Fitting a helical minibinder to a DUF6894 protein

How could a small protein grip a surface that mixed greasy side chains with histidines and acidic loops? That was the problem posed by the DUF6894 domain-containing protein of Methylobacterium oxalidis. Covering nonpolar groups is generally favorable, but burying a polar group without a partner carries a cost.

Target sequence: MMLRQWATGAVLTAKTRVPRFFFDIHDGETIHDEEGHNIANLDAARAHARHALSEMLAYELRQGNTPSIRVHVRNEAGAHVLTARGRGEVLIDEAPEGVACTRVENAESGTLSPLDRAAQHAMAAQRAIDADGSAALRHWADMLVWAIERAILRRPNAASRRKPE

Starting binder, 84 residues: DDDDDDELLSEFKRESRKYRYKIILALVNLYHKIKNNDDDDEIEKIIERIIKYSYEYARIKIYYLKKAIGNPKALEALLKYILA

Computed backbone of the complex, before any changes:
């Protein structure tokens, strides 16, 4: 008898989501989330934290930083329920100019994969947007370039198929 | 002075960073709510929050650019960071 009541109540109040989670950011200093976000459950809060952390790391990496960021998630009771932790670095090694005679002869023999061509187009769009002066569009173009470059780094270098002709 | 330039840019980075992160967090939340066909009232609240944070971010940019008036090196450093 009694269990039917709370189940009915849950159905009737489906549009009024009760759970609220608070995402505090720690990157050497603390940024408190005072307003929170209504999120259905802990699994969804985990996905939000992972996704937001990834975007924060990506932004910092584009700025030339080596971020170390924690997303500390609290529930409405103020209890800590999870922490998403991430860090990143970009290491760029340049060939010394004085070793031109030992230059990798087949550097271009790897052929441009479809994803490498996508990166070229994204960088061209990024340059055009920079020339236009749109700060909002530049942000998204930067994220697109970064996402494509990250996808390139994750795959084996096995894009063997070329477009015909 | 070089010390003043570093201090002003460092302060700007600290003050503006929290709104960048708040905007990112809100945009990610918005993306997931749209993907899940969540309540329109919740979507409107998140959009209003993003607008509020974006206004505060712009206000901070203007505040620090005005503080850098008369200091060409600080102004250049701020502009390079803002435009990056």
């Amino acid at each position: 008898m009694m269990l039917r009541q709370w189940a009915t109540g849950a159905v009737l109040t489906a549009k009024t989501r009760v759970p609220r989670f608070f995402f505090d950011i720690h990157d050497g200093e603390t940024i408190h989330d005072e307003e929170g976000h209504n999120i259905a459950n802990l699994d969804a809060a985990r996905a939000h934290a992972r996704h937001a952390l990834s975007e924060m790391l990506a932004y910092e990496l584009r700025q030339g930083n080596t971020p170390s960021i924690r997303v500390h998630v609290r529930n409405e009771a103020g209890a800590h329920v999870l922490t998403a932790r991430g860090r990143g670095e970009v290491l760029i090694d340049e060939a010394p100019e004085g070793v031109a005679c030992t230059r990798v002869e087949n550097a271009e023999s790897g052929t441009l994969s479809p994803l490498d061509r996508a990166a070229q187009h994204a960088m061209a769009a990024q340059r055009a947007i920079d020339a236009d002066g749109s700060a909002a569009l530049r942000h998204w173009a930067d994220m697109l370039v970064w996402a494509i470059e990250r996808a390139i780094l994750r795959r084996p270098n096995a894009a063997s198929r070329r477009k015909p002709e | 002075d070089d010390d003043d330039d570093d201090e002003l840019l460092s302060e700007f980075k600290r003050e503006s960073r929290k709104y960048r992160y708040k905007i990112i967090l809100a945009l990610v939340n918005l993306y997931h709510k749209i993907k899940n066909n969540d309540d329109d009232d919740e979507i409107e609240k998140i959009i209003e929050r993003i607008i509020k944070y974006s206004y505060e971010y712009a206000r901070i940019k203007i505040y620090y650019l005005k503080k850098a008036i008369g200091n060409p090196k600080a102004l250049e450093a701020l502009l390079k960071y803002i435009l990056a």

The structures were modeled, so every effect on binding described here is a prediction. The binder's first helix lay across target Phe23, Ile25, Ala52 and Met56, while its second met the target loop around Glu35. Each mutant was made from the reference, the best binder so far, and compared with it.

1. Arginine 20 to histidine replaced a side chain that lay against target Tyr59 and paired with target Glu60. The mutant scored level with the reference, which was kept. Histidine packed against Tyr59 and hydrogen-bonded to it, suggesting that the salt bridge was replaceable.

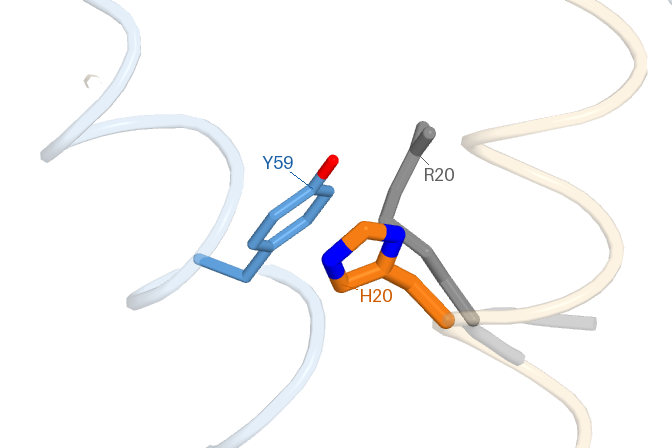
Arginine 20 to histidine beside target Tyr59, with the old side chain gray, the new one orange and the target blue. The close-ups each come from a single predicted structure, whose polar contacts are dashed; the description keeps to bonds found in a majority of the models.

2. Lysine 22 to arginine altered a residue that grazed target Ile31, His32 and Asp33. Predicted binding was essentially unchanged, and lysine stayed. Arginine still only brushed Ile31 and His32, and small gains elsewhere along the helix brought no clear benefit.

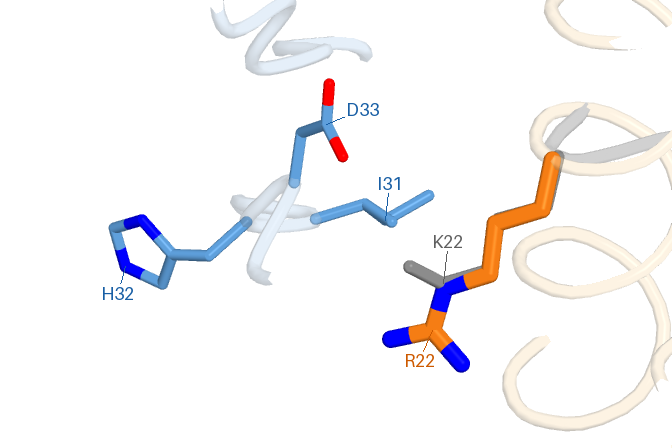
Lysine 22 to arginine, with target Ile31, His32 and Asp33.

3. Glutamate 15 to lysine reversed a charge that had no lasting partner on the target. This scored about the same and was not adopted. Lysine found no partner either, although binder Arg20 lost its salt bridge to target Glu60.

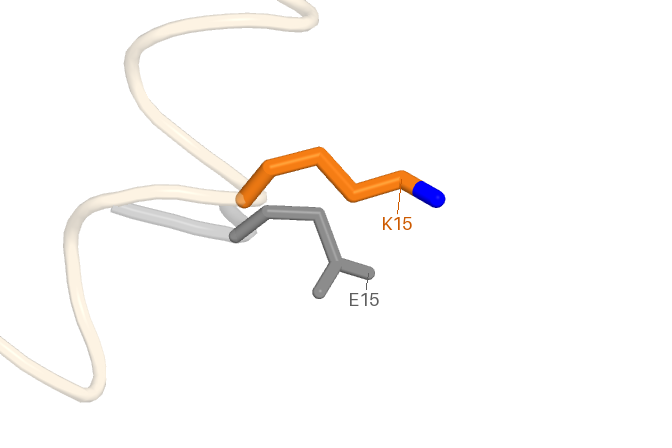
Glutamate 15 to lysine, with no target residue near enough to show.

4. Asparagine 29 to serine came with aspartate 39 to proline and tyrosine 81 to valine. The asparagine had hydrogen-bonded to target His37 and rested against it and His48; the other two only skimmed the target. The mutant was predicted to bind better and became the reference, carrying all three forward. Ser29 made a backbone hydrogen bond with His48, and binder Leu25 reached target Ile25, while Pro39 and Val81 contributed little contact. A smaller residue at 29 may have let the helix settle, but no mutation was tested alone.

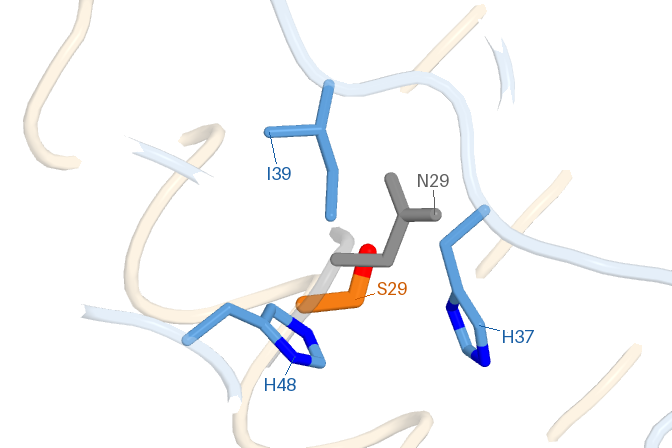
Asparagine 29 to serine, with target His37, Ile39 and His48.

5. Alanine 26 to proline changed a first-helix residue in faint contact with target His37. It scored far below the reference. Proline pressed against His37, but binder Lys22 lost its hydrogen bond to the backbone of target His32. Lacking an amide hydrogen, proline probably distorted the helix.

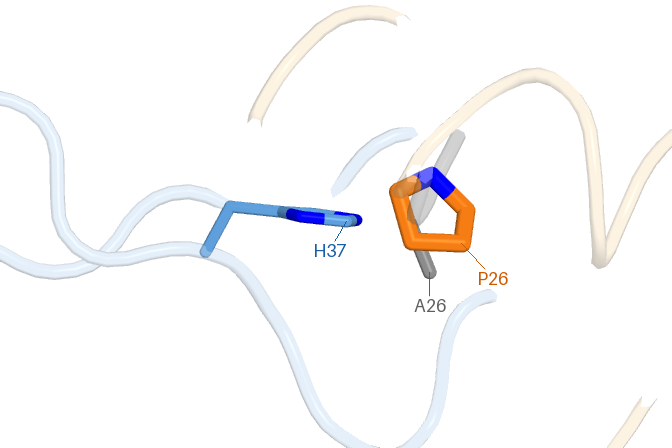
Alanine 26 to proline beside target His37.

6. Valine 28 to histidine replaced a side chain nestled against target His48, His51 and Ala52. Predicted binding was much worse. Histidine kept the latter two contacts, but binder Tyr31 and His32 lost their hold on His51, and binder Tyr21 its hydrogen bond to target Glu60. The ring was probably too large and polar for the space.

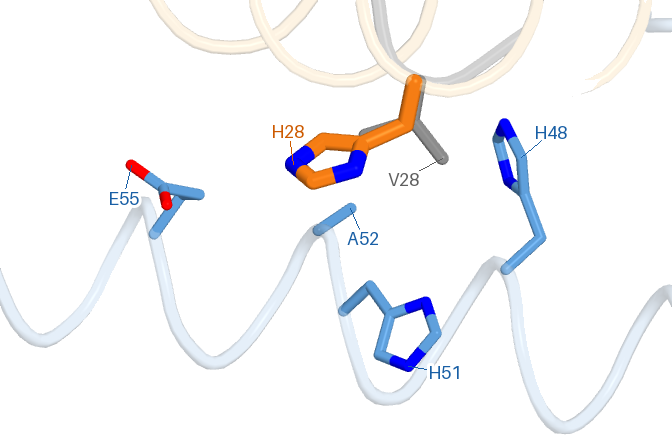
Valine 28 to histidine, the old binder overlaid on the new pose, with target His48, His51, Ala52 and Glu55.

7. Arginine 20 to tyrosine, leucine 25 to glutamine and arginine 49 to methionine were combined. On the target, these had respectively touched Tyr59 and Glu60; Phe23, Ile25 and Met56; and Glu35 and the Gly36 backbone. The mutant scored below the reference. Tyr20 kept both neighbors and Gln25 added hydrogen bonds, but Met49 scarcely reached the loop. Losing the Glu35 salt bridge or burying a polar amide could each have been responsible.

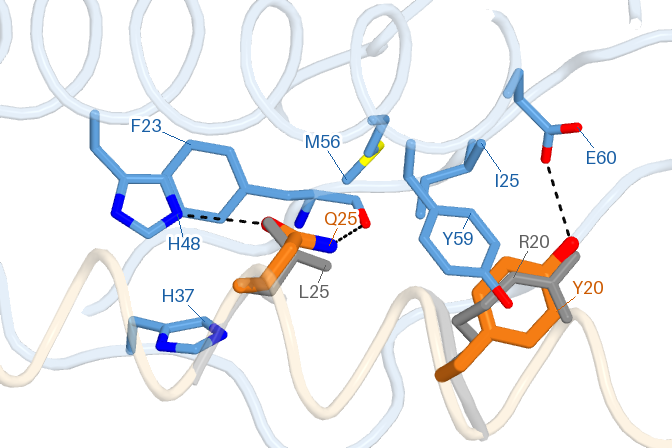
Leucine 25 to glutamine and arginine 20 to tyrosine, with target Phe23, Ile25, Met56, Tyr59 and Glu60.

8. Glutamate 76 to glycine removed a third-helix side chain that made no stable target contact. The prediction hardly moved, and the reference stood. Glycine also stayed clear of the target, which presumably explained the tolerance.

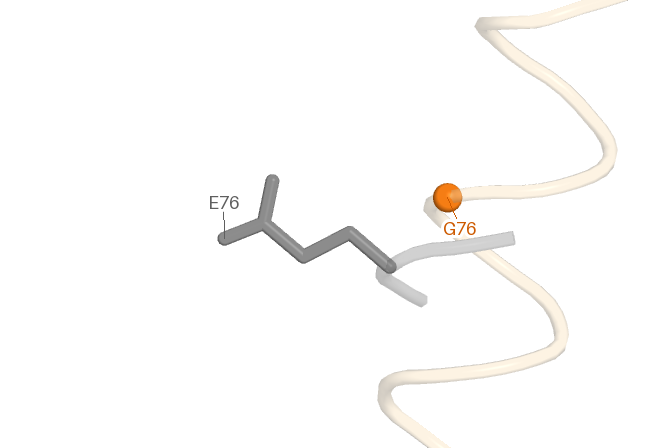
Glutamate 76 to glycine, with no target residue within range.

9. Lysine 35 to glutamate reversed another charge without a steady partner. Mutant and reference scored alike, so lysine was retained. The glutamate formed no lasting contact, suggesting that charge mattered little here.

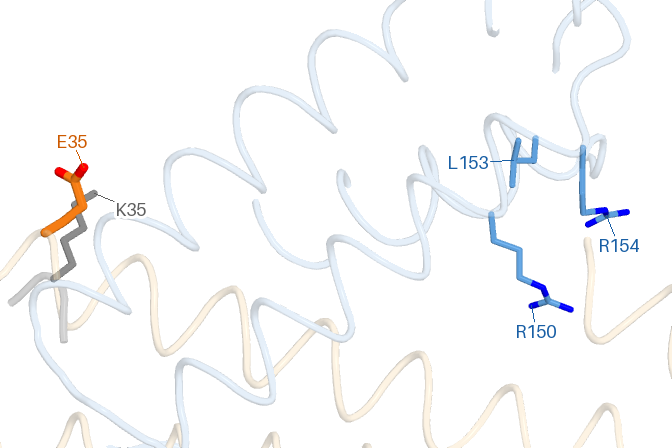
Lysine 35 to glutamate, with target Arg150, Leu153 and Arg154.

10. Isoleucine 24 to lysine accompanied glutamate 42 to asparagine and alanine 84 to tyrosine. The isoleucine had packed against target Met56, the glutamate had hydrogen-bonded to target Asn38, and the alanine had brushed target Gln63. Together they were predicted to bind far worse. Lys24 exchanged Met56 for a salt bridge with target Glu55, Asn42 let go, and Tyr84 leaned on Gln63. Binder Tyr21 again lost Glu60. The new contacts apparently could not repay those losses.

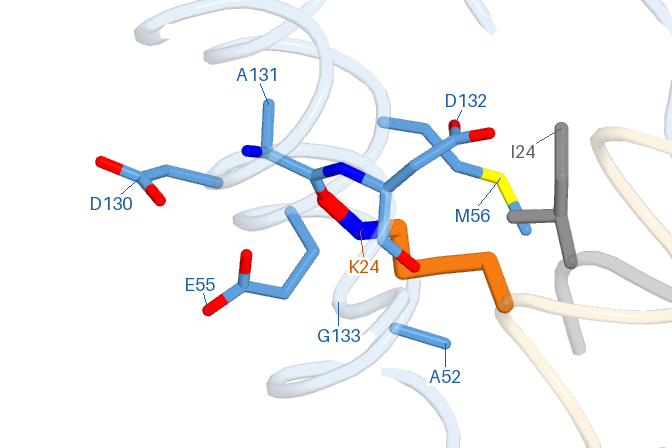
Isoleucine 24 to lysine, with target Ala52, Glu55 and Met56.

11. Alanine 26 to glycine joined lysine 35 to arginine and isoleucine 46 to glutamate. Positions 26 and 46 had lightly touched target His37, while 35 was free. This mutant fell below the reference. The contacts offered no explanation, being similar apart from an added hydrogen bond between binder Arg49 and His37. Glycine's flexibility or the loss of a nonpolar isoleucine may have unsettled the binder's fold.

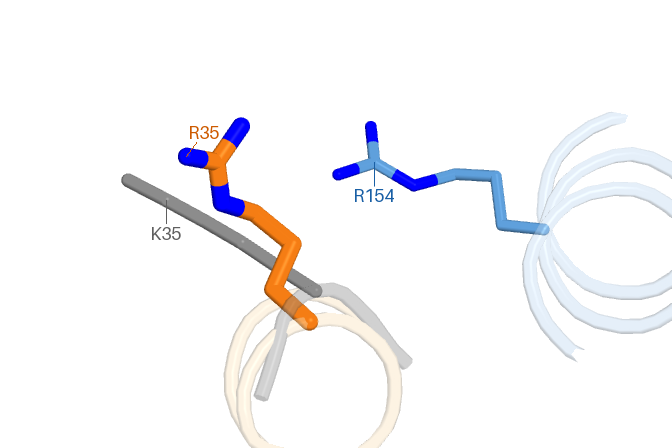
Lysine 35 to arginine, the old binder overlaid on the new pose, with target Arg154.

12. Arginine 20 to glutamate, serine 29 to glutamine and arginine 49 to lysine altered contacts with target Tyr59 and Glu60, His48, and Glu35 and Gly36, respectively. The combination scored well below the reference. The binder shifted, with Glu20 still on Tyr59, Gln29 against target His37, and Lys49 touching the loop without a salt bridge. Binder Leu25 came off target Ile25 and Met56, and binder Val28 off His48. Poorer central packing was a plausible cause, though no single mutation could be blamed.

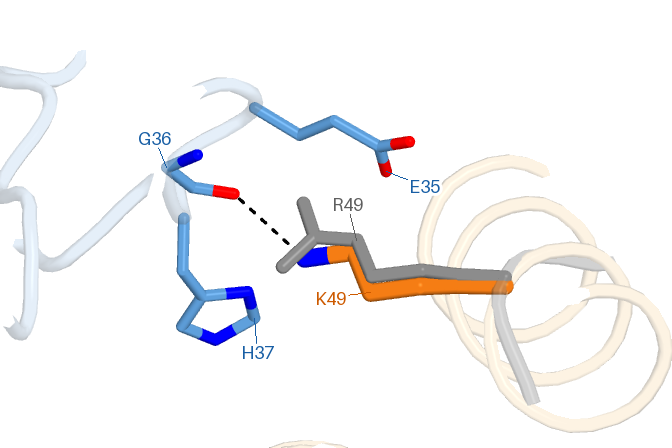
Arginine 49 to lysine, the old binder overlaid on the new pose, with target Glu35, Gly36 and His37.

13. Isoleucine 24 to tryptophan was made with lysine 35 to tyrosine and tyrosine 53 to proline. Position 24 had rested on target Met56, 35 had no partner, and 53 had hydrogen-bonded to target Glu35. Binding was predicted to be much worse. Trp24 spanned Met56 and target Tyr59, but binder Leu25 lost Met56, and neither Tyr35 nor Pro53 held the target. Crowding at 24 and a proline in the second helix were both suspects.

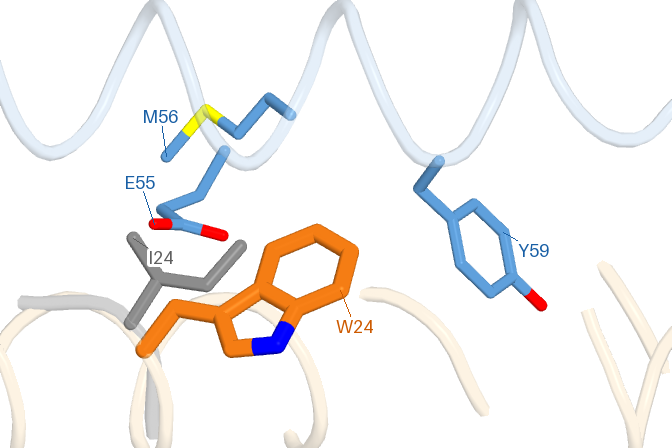
Isoleucine 24 to tryptophan, the old binder overlaid on the new pose, with target Glu55, Met56 and Tyr59.

14. Arginine 14 to histidine, isoleucine 24 to phenylalanine and alanine 26 to isoleucine changed residues touching target Glu29, Met56 and, faintly, His37. The result scored far below the reference. Yet His14 hydrogen-bonded to Glu29, Phe24 spread onto target Glu55 and Tyr59, and Ile26 packed against His37, while binder Glu42 lost target Asn38. Extra bulk may have spoiled the fit, though the contacts left this uncertain.

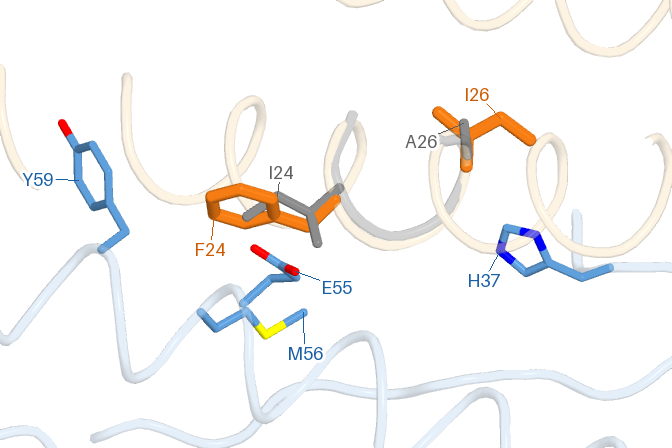
Isoleucine 24 to phenylalanine and alanine 26 to isoleucine, the old binder overlaid on the new pose, with target His37, Glu55, Met56 and Tyr59.

15. Leucine 30 to aspartate, histidine 32 to glutamate and isoleucine 34 to leucine came together. Only the histidine had engaged the target, lying against His48 and hydrogen-bonding to His51. The mutant was predicted to bind far worse. It could not be placed reliably on the target, so its contacts were unknown. Losing the histidine or weakening the helix with aspartate might have been the cause.

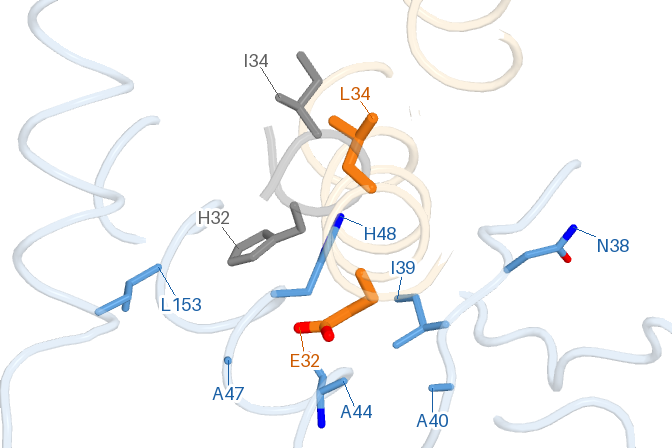
Histidine 32 to glutamate and isoleucine 34 to leucine, overlaid on the earlier pose, with target Asn38, Ala44, Ala47 and His48.

16. Leucine 27 to arginine put a charge where there had been no persistent target contact. It scored above the reference and was carried forward. Arginine found no steady partner either, although binder Arg20 gained a hydrogen bond to target Tyr59. Any benefit was probably indirect, and the contacts did not establish its source.

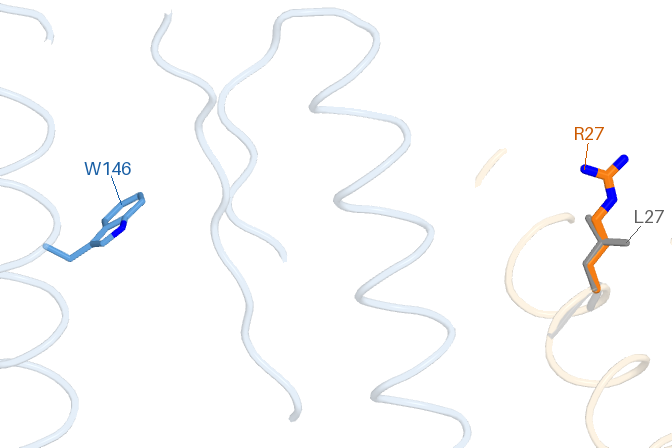
Leucine 27 to arginine, with target Trp146.

That mutant was the best overall, carrying Arg27, Ser29, Pro39 and Val81. It was predicted to bind far better than the start, with a confidently modeled interface.

Final binder: DDDDDDELLSEFKRESRKYRYKIILARVSLYHKIKNNDPDDEIEKIIERIIKYSYEYARIKIYYLKKAIGNPKALEALLKVILA

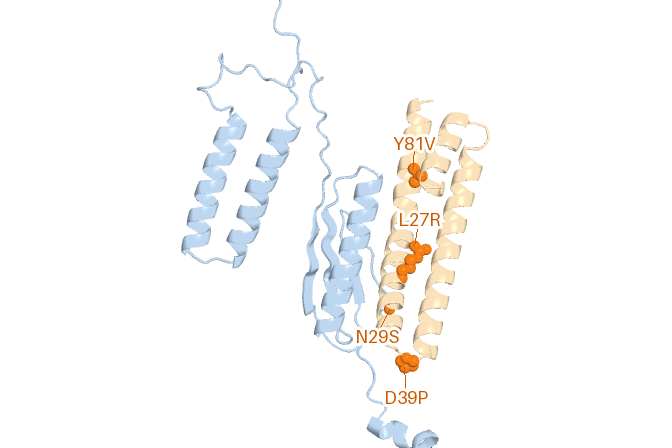
The whole final complex, target pale blue and binder pale orange, with side chains that differ from the start as orange spheres.

The predictions favored an intact first helix with modest nonpolar side chains at its center: Ile24 on target Met56, Leu25 on target Phe23, Ile25 and Met56, and Val28 against target His48, His51 and Ala52. Small residues sat alongside at 26 and 29. Rings flanked this core, with binder Tyr21 bonding to target Asp27 and Glu60, and binder Tyr31 and His32 meeting target His51.

At the rim, the favored design matched binder Arg14 and Arg17 to target Glu29 and Asp27, binder Arg49, Lys52 and Tyr53 to target Glu35, and binder Glu42 to target Asn38. Position 20 accepted arginine or histidine against target Tyr59.

The predictions argued against proline at 26 and histidine at 28. Less certainly, because they came in combinations, they disfavored charge or bulk at 24, a polar residue at 25, and replacing His32 or Arg49. Added contacts seemed worth little when the central fit suffered.